Replacements in a minibinder against a UspA domain-containing protein

The target was a UspA domain-containing protein from Thermoleophilia, possibly a single domain of it.

Target sequence: MSVQRHSRVLIVARRTADSPQLIGAVARRAREGPCNFTLLVPAFPRGFHQVAGPVTPGQRAAERRIAAAVPELSRAAGAEVVAVVGAPEPLVAVRDALDLLGFDEVIVSMLPAHASRWLQLALPRKIRALGVPVTEVVAPGLPAGPLPAA

Starting binder sequence: MRPDARVARRPDGVSVILVAEGDRYFALKANRDGRPRMAEIKAPERFLAGFGFEEPSEEEADRAIDELEEALRRYPDPEVERRFREFKRRRRR

Backbone model:
Amino acid sequence: MSVQRHSRVLIVARRTADSPQLIGAVARRAREGPCNFTLLVPAFPRGFHQVAGPVTPGQRAAERRIAAAVPELSRAAGAEVVAVVGAPEPLVAVRDALDLLGFDEVIVSMLPAHASRWLQLALPRKIRALGVPVTEVVAPGLPAGPLPAA
Amino acid sequence: MRPDARVARRPDGVSVILVAEGDRYFALKANRDGRPRMAEIKAPERFLAGFGFEEPSEEEADRAIDELEEALRRYPDPEVERRFREFKRRRRR
């Protein structure tokens, strides 16, 4: 009971959680060896794109991303992906997940550098500094702000 | 086993406070730096089983609760505080 034989893989994604590039990366990692995946979606920032909103606007947006992404990621993994919604600041969300749960490796899914605040803020480097290996996945962006409905 | 309001502990010493708020579930913890932390959990039964969480002793549960209470005194966080109040309310039932 005390020893886990599967690598615990944390997937960090927001707008790209259902991208073909991330789905492909999950499928490739699943074929490389036994692992369990957890999807972490940081809540969307309040106020930068919202003037007034419901009680938890970032959490509702994250919930929609999870609902869209989890079935496809689970299929790619060959097993159910456990999903978690974290703090809106992504490094805080990742640190919290590492502290709450512990992970052996992280996959960070991002837009290209010209559109990705996560890349502009060196998120992958900062996560590596926490002592965990990071795989970067870059999906071609949808540059027009929020993704289209459905 | 449904985690409506409970403390769960892994063999490696990690403890989390789990609380339901409607049909949503939250894991709360005082971090090692003394700050409160929270994440929403979308499949709590699978979360507990998949990460090897077990029932703690009463002493371990009390310690986890005390640590989060102290964390919230030092670093107030309205979102964590609201869920922690719900946890305490449900635990009395």

All structures and binding effects described here were predicted by computation, and none was measured in a laboratory.

The first variant, F51->L in the binder's first helix, ranked about the same as the starting design, which remained the baseline. F51 had rested against the target's R8, L101 and F103. The smaller leucine only grazed target N36 and T38, and the binder shifted its placement. The ring's contacts therefore seemed dispensable, although the shift made the side chain's own effect hard to judge.

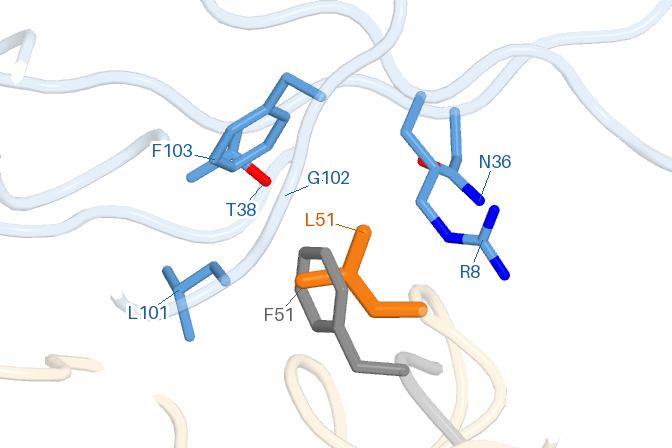
F51->L near target R8, N36, T38, L101 and F103, with the old side chain in gray, the new one in orange and target residues in blue. Throughout, dashed lines are the polar contacts of just the one model drawn; only those that persist from model to model count as bonds in the text.

F51->Y, at the same position, left the ranking essentially unchanged. Tyrosine kept the ring's contacts with target R8 and F103, exchanged L101 for N36, and formed a hydrogen bond to T38. A new hydrogen bond may gain little when its partners must first give up water. The baseline kept F51.

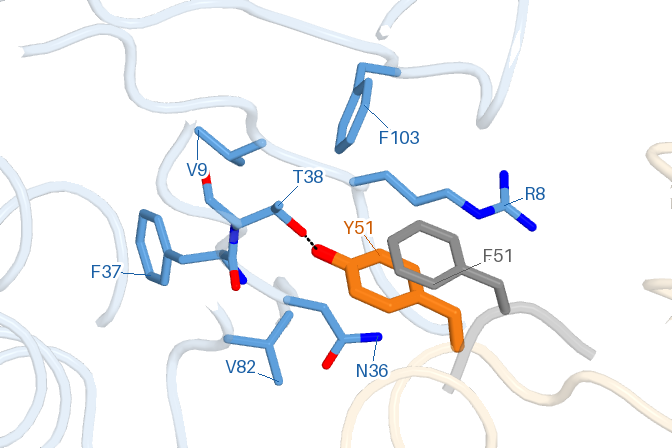
F51->Y with target R8, N36, T38 and F103.

With R83->N, in the binder's third helix, the variant ranked level with the baseline and was not kept. Neither arginine nor asparagine held a lasting contact with the target, so the position probably contributed little to the interface. Elsewhere, binder F51 lost its contact with target R8.

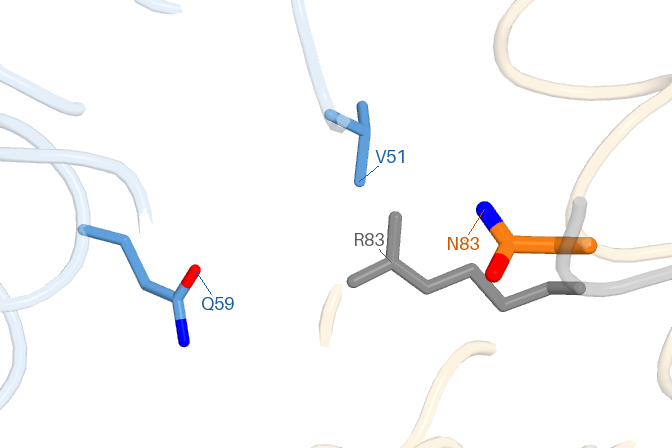
R83->N with target V51 and Q59.

The replacement R46->M, in the binder's first helix, ranked worse. R46 had lain against target E80 and formed a salt bridge with it. Methionine is also long and flexible but has no charge, so loss of that pairing was a plausible cause. The variant could not be placed reliably on the target, leaving its own contacts unknown.

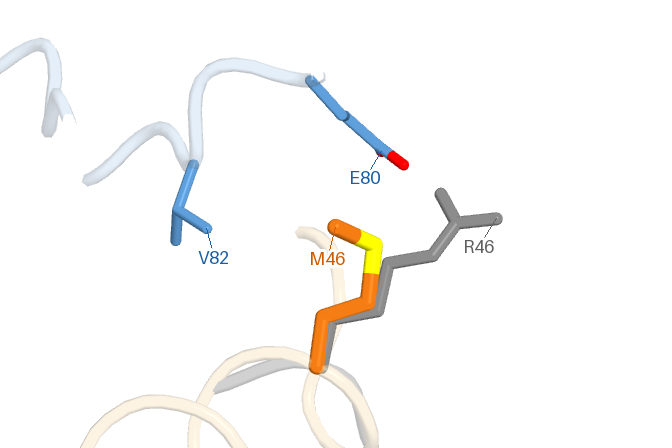
R46->M laid onto the earlier design's pose, with target E80 and V82.

G50->L, one turn further along that helix, ranked better and became the baseline. Glycine, which lacks a side chain, had made no persistent contact, whereas leucine lay against N36 and V82 on the target's strands. It probably helped by covering an unused patch of surface. Leucine also favors a helix more than glycine does, which may have steadied this part of the binder.

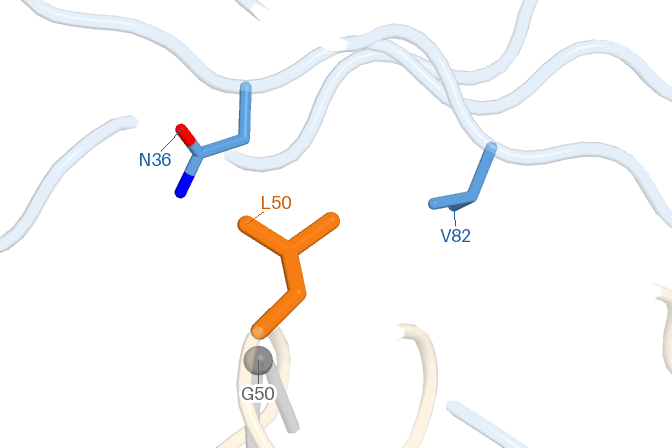
G50->L with target N36 and V82.

The next variant carried R46->Y and ranked far worse than the new baseline. Again the salt bridge between binder R46 and target E80 was given up, and again no dependable binding arrangement emerged. Tyrosine can donate a hydrogen bond but offers no positive charge. Together with the methionine result, this suggested that a neutral side chain was a poor partner for E80.

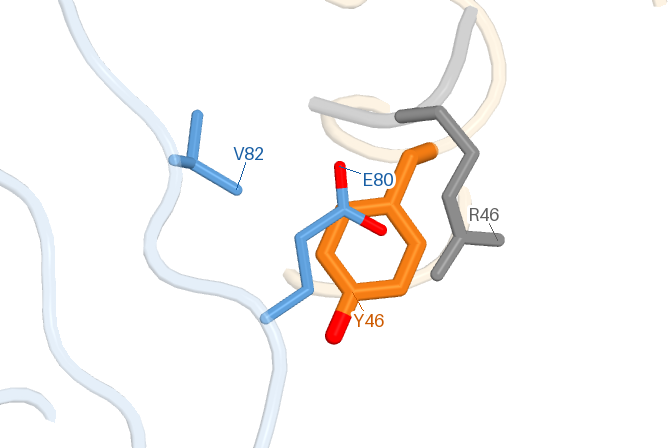
R46->Y with target E80 and V82.

F47->D, at the neighboring position in the binder's helix, ranked worse and was dropped. F47 had been in contact with the nonpolar side chain of target L101. The aspartate variant's position on the target was too uncertain for contacts to be read. A likely explanation was that it removed a large hydrophobic surface and put a charge where shedding water would be costly.

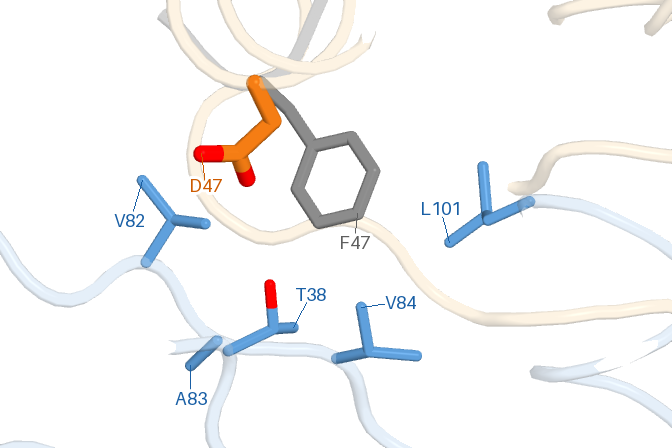
F47->D laid onto the earlier design's pose, with target T38, V82, V84 and L101.

For K42->L, in the loop after the binder's fourth strand, the ranking was far better, and the variant became the baseline. K42 had formed a salt bridge with target E63, leaned on A83 and shared a backbone hydrogen bond with A83. Leucine kept both interactions with A83 and lost the salt bridge. Elsewhere, binder R10 moved its hydrogen bonding from the backbone of target L101 to that of D99 and L100, and settled against L101. Binder N31 and R37 lost a hydrogen bond and a salt bridge, respectively, to target D99.

These contacts did not fully explain so large a gain. One reading was that a compact nonpolar side chain suited the surface around target A83 better than a charged one, even with an acidic partner nearby.

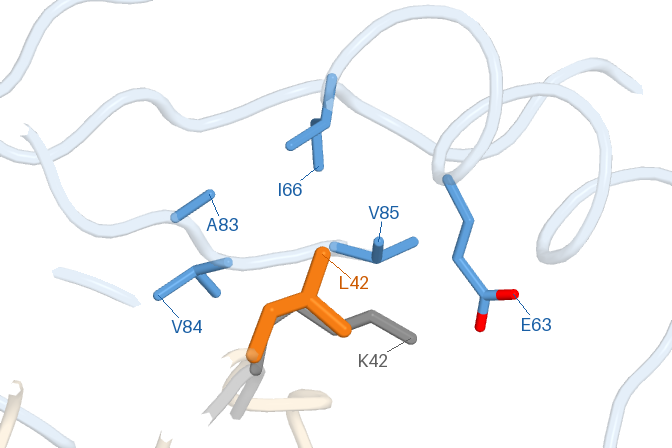
K42->L with target E63, I66, A83 and V85.

R37->K, in the binder's fourth strand, ranked far worse. Arginine had touched target D96 and formed a salt bridge with it. Lysine did both and also reached L100, so the contacts offered no clear cause for the drop. Arginine's broad, flat guanidinium group may have engaged D96 in a way that lysine's amine could not. The baseline kept R37.

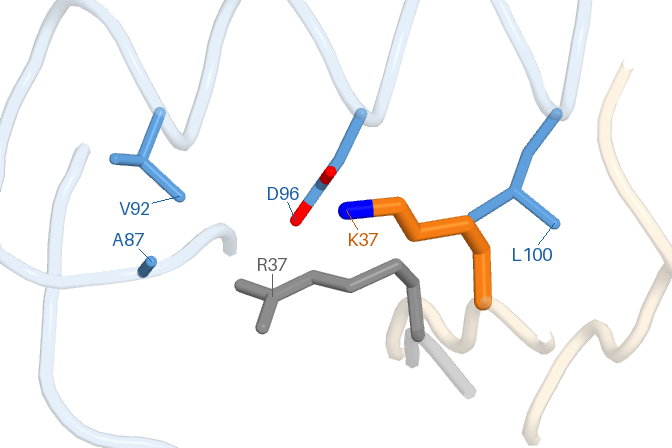
R37->K with target V92, D96 and L100.

Making the replacement N31->R in the binder's third strand gave a far worse ranking. N31 had only brushed target D99. Arginine pressed against target R95 and D99 and formed a salt bridge with D96, but brought its positive charge close to that of R95. Binder K29 gained a salt bridge to D99 while binder R32 lost its own. Repulsion from R95, or crowding in an already basic part of the binder, may have outweighed the new pairings.

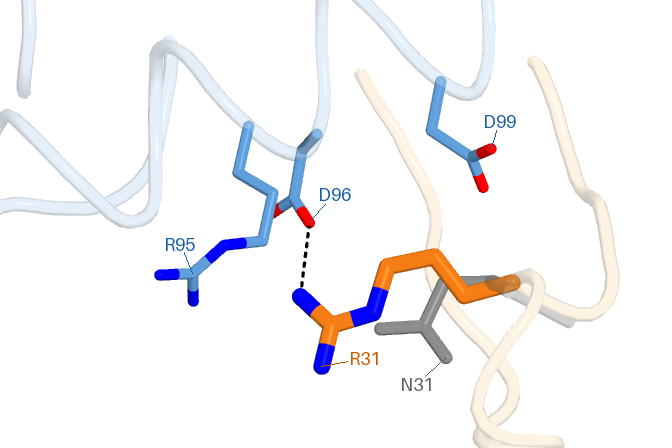
N31->R with target R95, D96 and D99.

The variant with A39->I, in the binder's fourth strand, ranked better and was carried forward as the baseline. Alanine had scarcely reached target V84, V85 and L100. Isoleucine fitted against V84, A97, L100 and L101, a nonpolar patch where a target strand meets a helix. Nearby, binder R37 gained contact with L100 and binder I41 with V84. The larger side chain probably filled space that alanine had left open, and its branched shape is well suited to a strand.

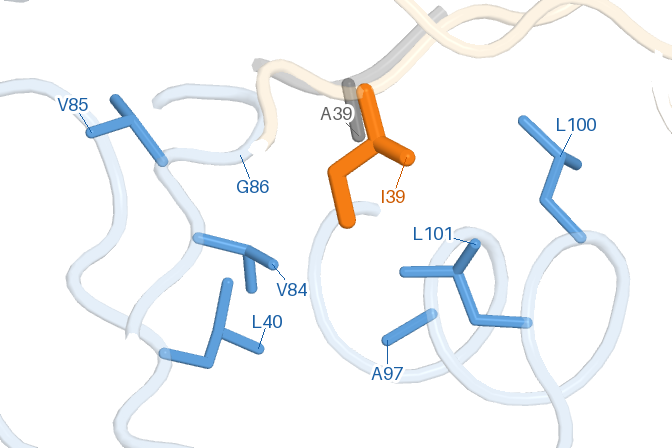
A39->I with target V84, V85, A97, L100 and L101.

R24->K, in the binder's third strand, made no real difference to the ranking and was not adopted. Both residues formed a salt bridge with target E63. Unlike binder position 37, this site appeared to accept either positive side chain.

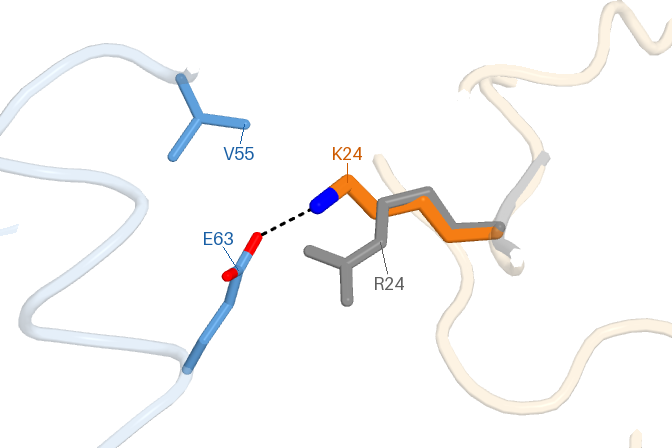
R24->K with target V55 and E63.

Further along that strand, A27->W ranked far worse. Alanine had sat just within reach of target L100 and L101, and tryptophan made fuller contact with L101. Binder V16 and R24 picked up contacts with target L100 and V55, respectively, but binder R37 lost L100 and binder F47 lost F103. The bulky ring may have disturbed neighbors that already fitted well. Light contact from an alanine evidently did not guarantee room for a much larger residue.

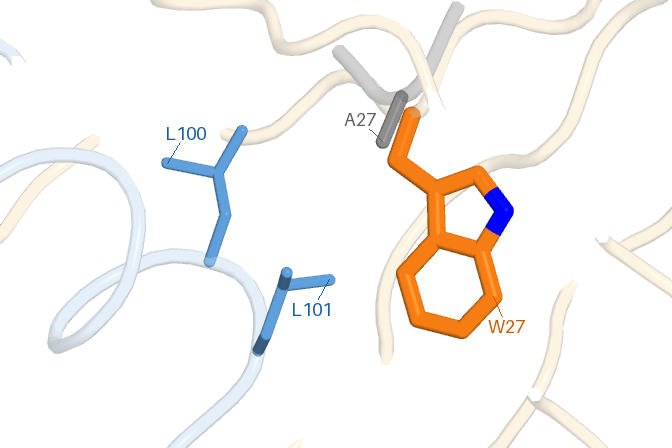
A27->W with target L100 and L101.

The loop replacement L42->F ranked far worse than the baseline. By this stage binder L42 lay against target E63, I66 and A83, with its backbone hydrogen bond to A83 intact. Phenylalanine kept all of these and added V85. Binder R10 gained a hydrogen bond to the backbone of target L101, and binder F51 gained contact with that residue. However, binder I41 lost contact with L101, binder R46 no longer lay against target E80, and binder D33 lost its salt bridge to target R95. The rigid ring was perhaps too large for the site and unsettled the fit elsewhere.

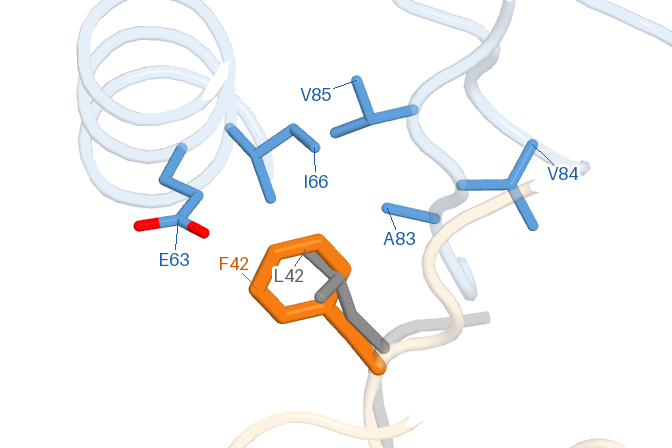
L42->F with target E63, I66, A83 and V85.

With R46->K in the binder's first helix, the ranking stayed about where it was, and the baseline kept arginine. Lysine reproduced both the close contact and the salt bridge with target E80. Since methionine and tyrosine had each ranked worse, positive charge seemed to be the feature that mattered here.

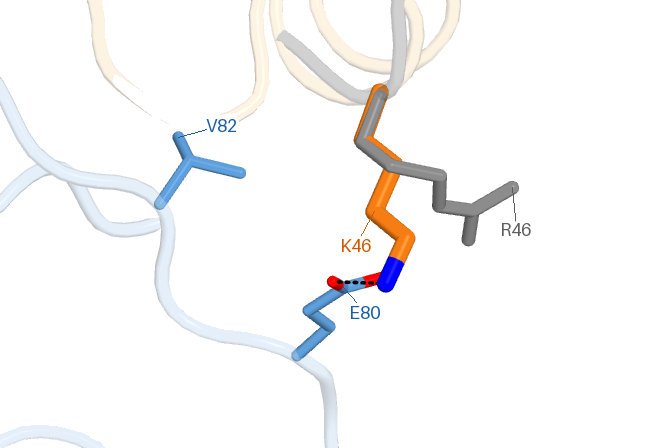
R46->K with target E80 and V82.

N31->D, in the binder's third strand, ranked on a par with the baseline and was not retained. Asparagine now rested on target D99. Aspartate kept that contact and formed a salt bridge with target R95, but sat near the negative charges of D96 and D99. Attraction and repulsion may have roughly canceled. Neither charge tried at this position improved on the small neutral residue.

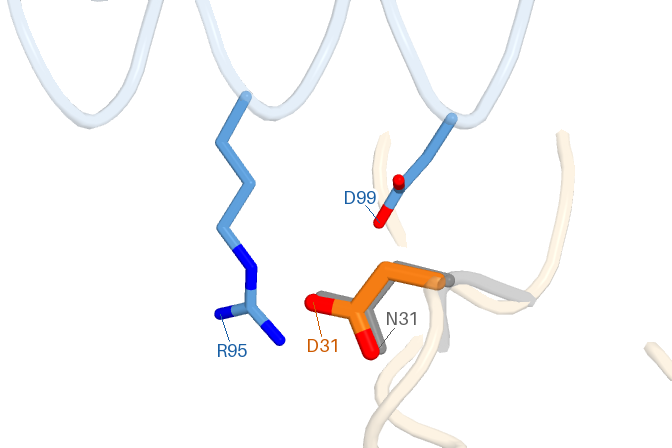
N31->D with target R95 and D99.

R37->L, in the binder's fourth strand, ranked worse. Arginine had touched target D96 and L100 and formed a salt bridge with D96. Leucine touched both and D99 as well, but could not form the bridge. Binder R10 and V16 gained contact with L100 and binder K29 paired with D99, while the salt bridge from binder R24 to target E63 and the contact from binder N31 to D99 disappeared. Lysine had kept the D96 bridge and still ranked far worse, so charge alone could not explain both results. The site seemed to prefer arginine's particular reach and shape.

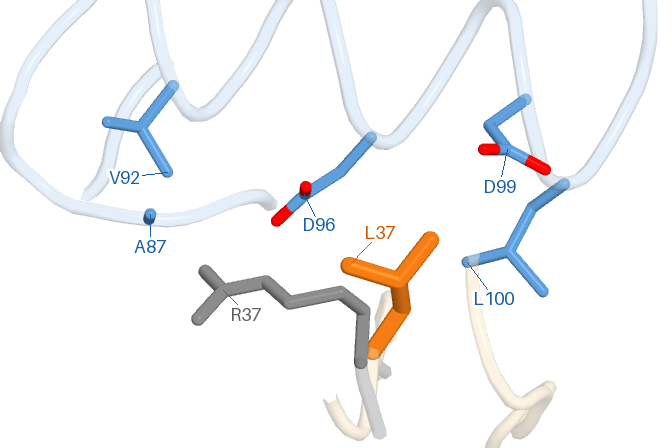
R37->L with target D96, D99 and L100.

The best design was the baseline carrying G50->L, K42->L and A39->I. It ranked far better than the starting design, and its interface was predicted with confidence.

Final binder sequence: MRPDARVARRPDGVSVILVAEGDRYFALKANRDGRPRMIEILAPERFLALFGFEEPSEEEADRAIDELEEALRRYPDPEVERRFREFKRRRRR

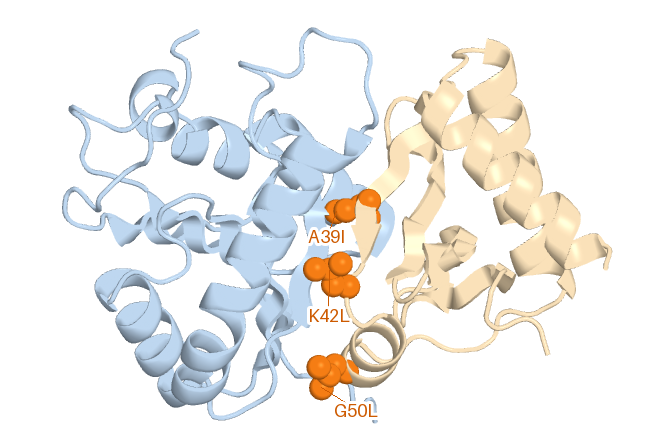
The final complex, with the target in pale blue, the binder in pale orange and the side chains that differ from the start as orange spheres.

For this target, the predictions favored a binder strand running alongside the target's strand, with backbone hydrogen bonds from binder E40 to target V85 and from binder L42 to target A83. Around that pairing they favored medium-sized aliphatic side chains: I39 against target V84, A97, L100 and L101, L42 against E63, I66 and A83, and L50 against V82. Binder I41, never varied, and F47 extended this nonpolar core over target V84 and L101. Position 51 was more tolerant, accepting phenylalanine, tyrosine or leucine.

Around the core, the predictions favored arginine or lysine at binder position 46, facing target E80, and arginine specifically at 37, facing D96. Either arginine or lysine served at 24, facing E63, and a small polar residue sufficed at 31, beside the mixed charges of target R95, D96 and D99. They disfavored large rings at binder positions 27 and 42, aspartate at 47, arginine at 31, neutral side chains at 46, and lysine or leucine at 37. Added contacts or salt bridges were not enough by themselves, and the predicted gains all came from aliphatic side chains that appeared to fit the space available.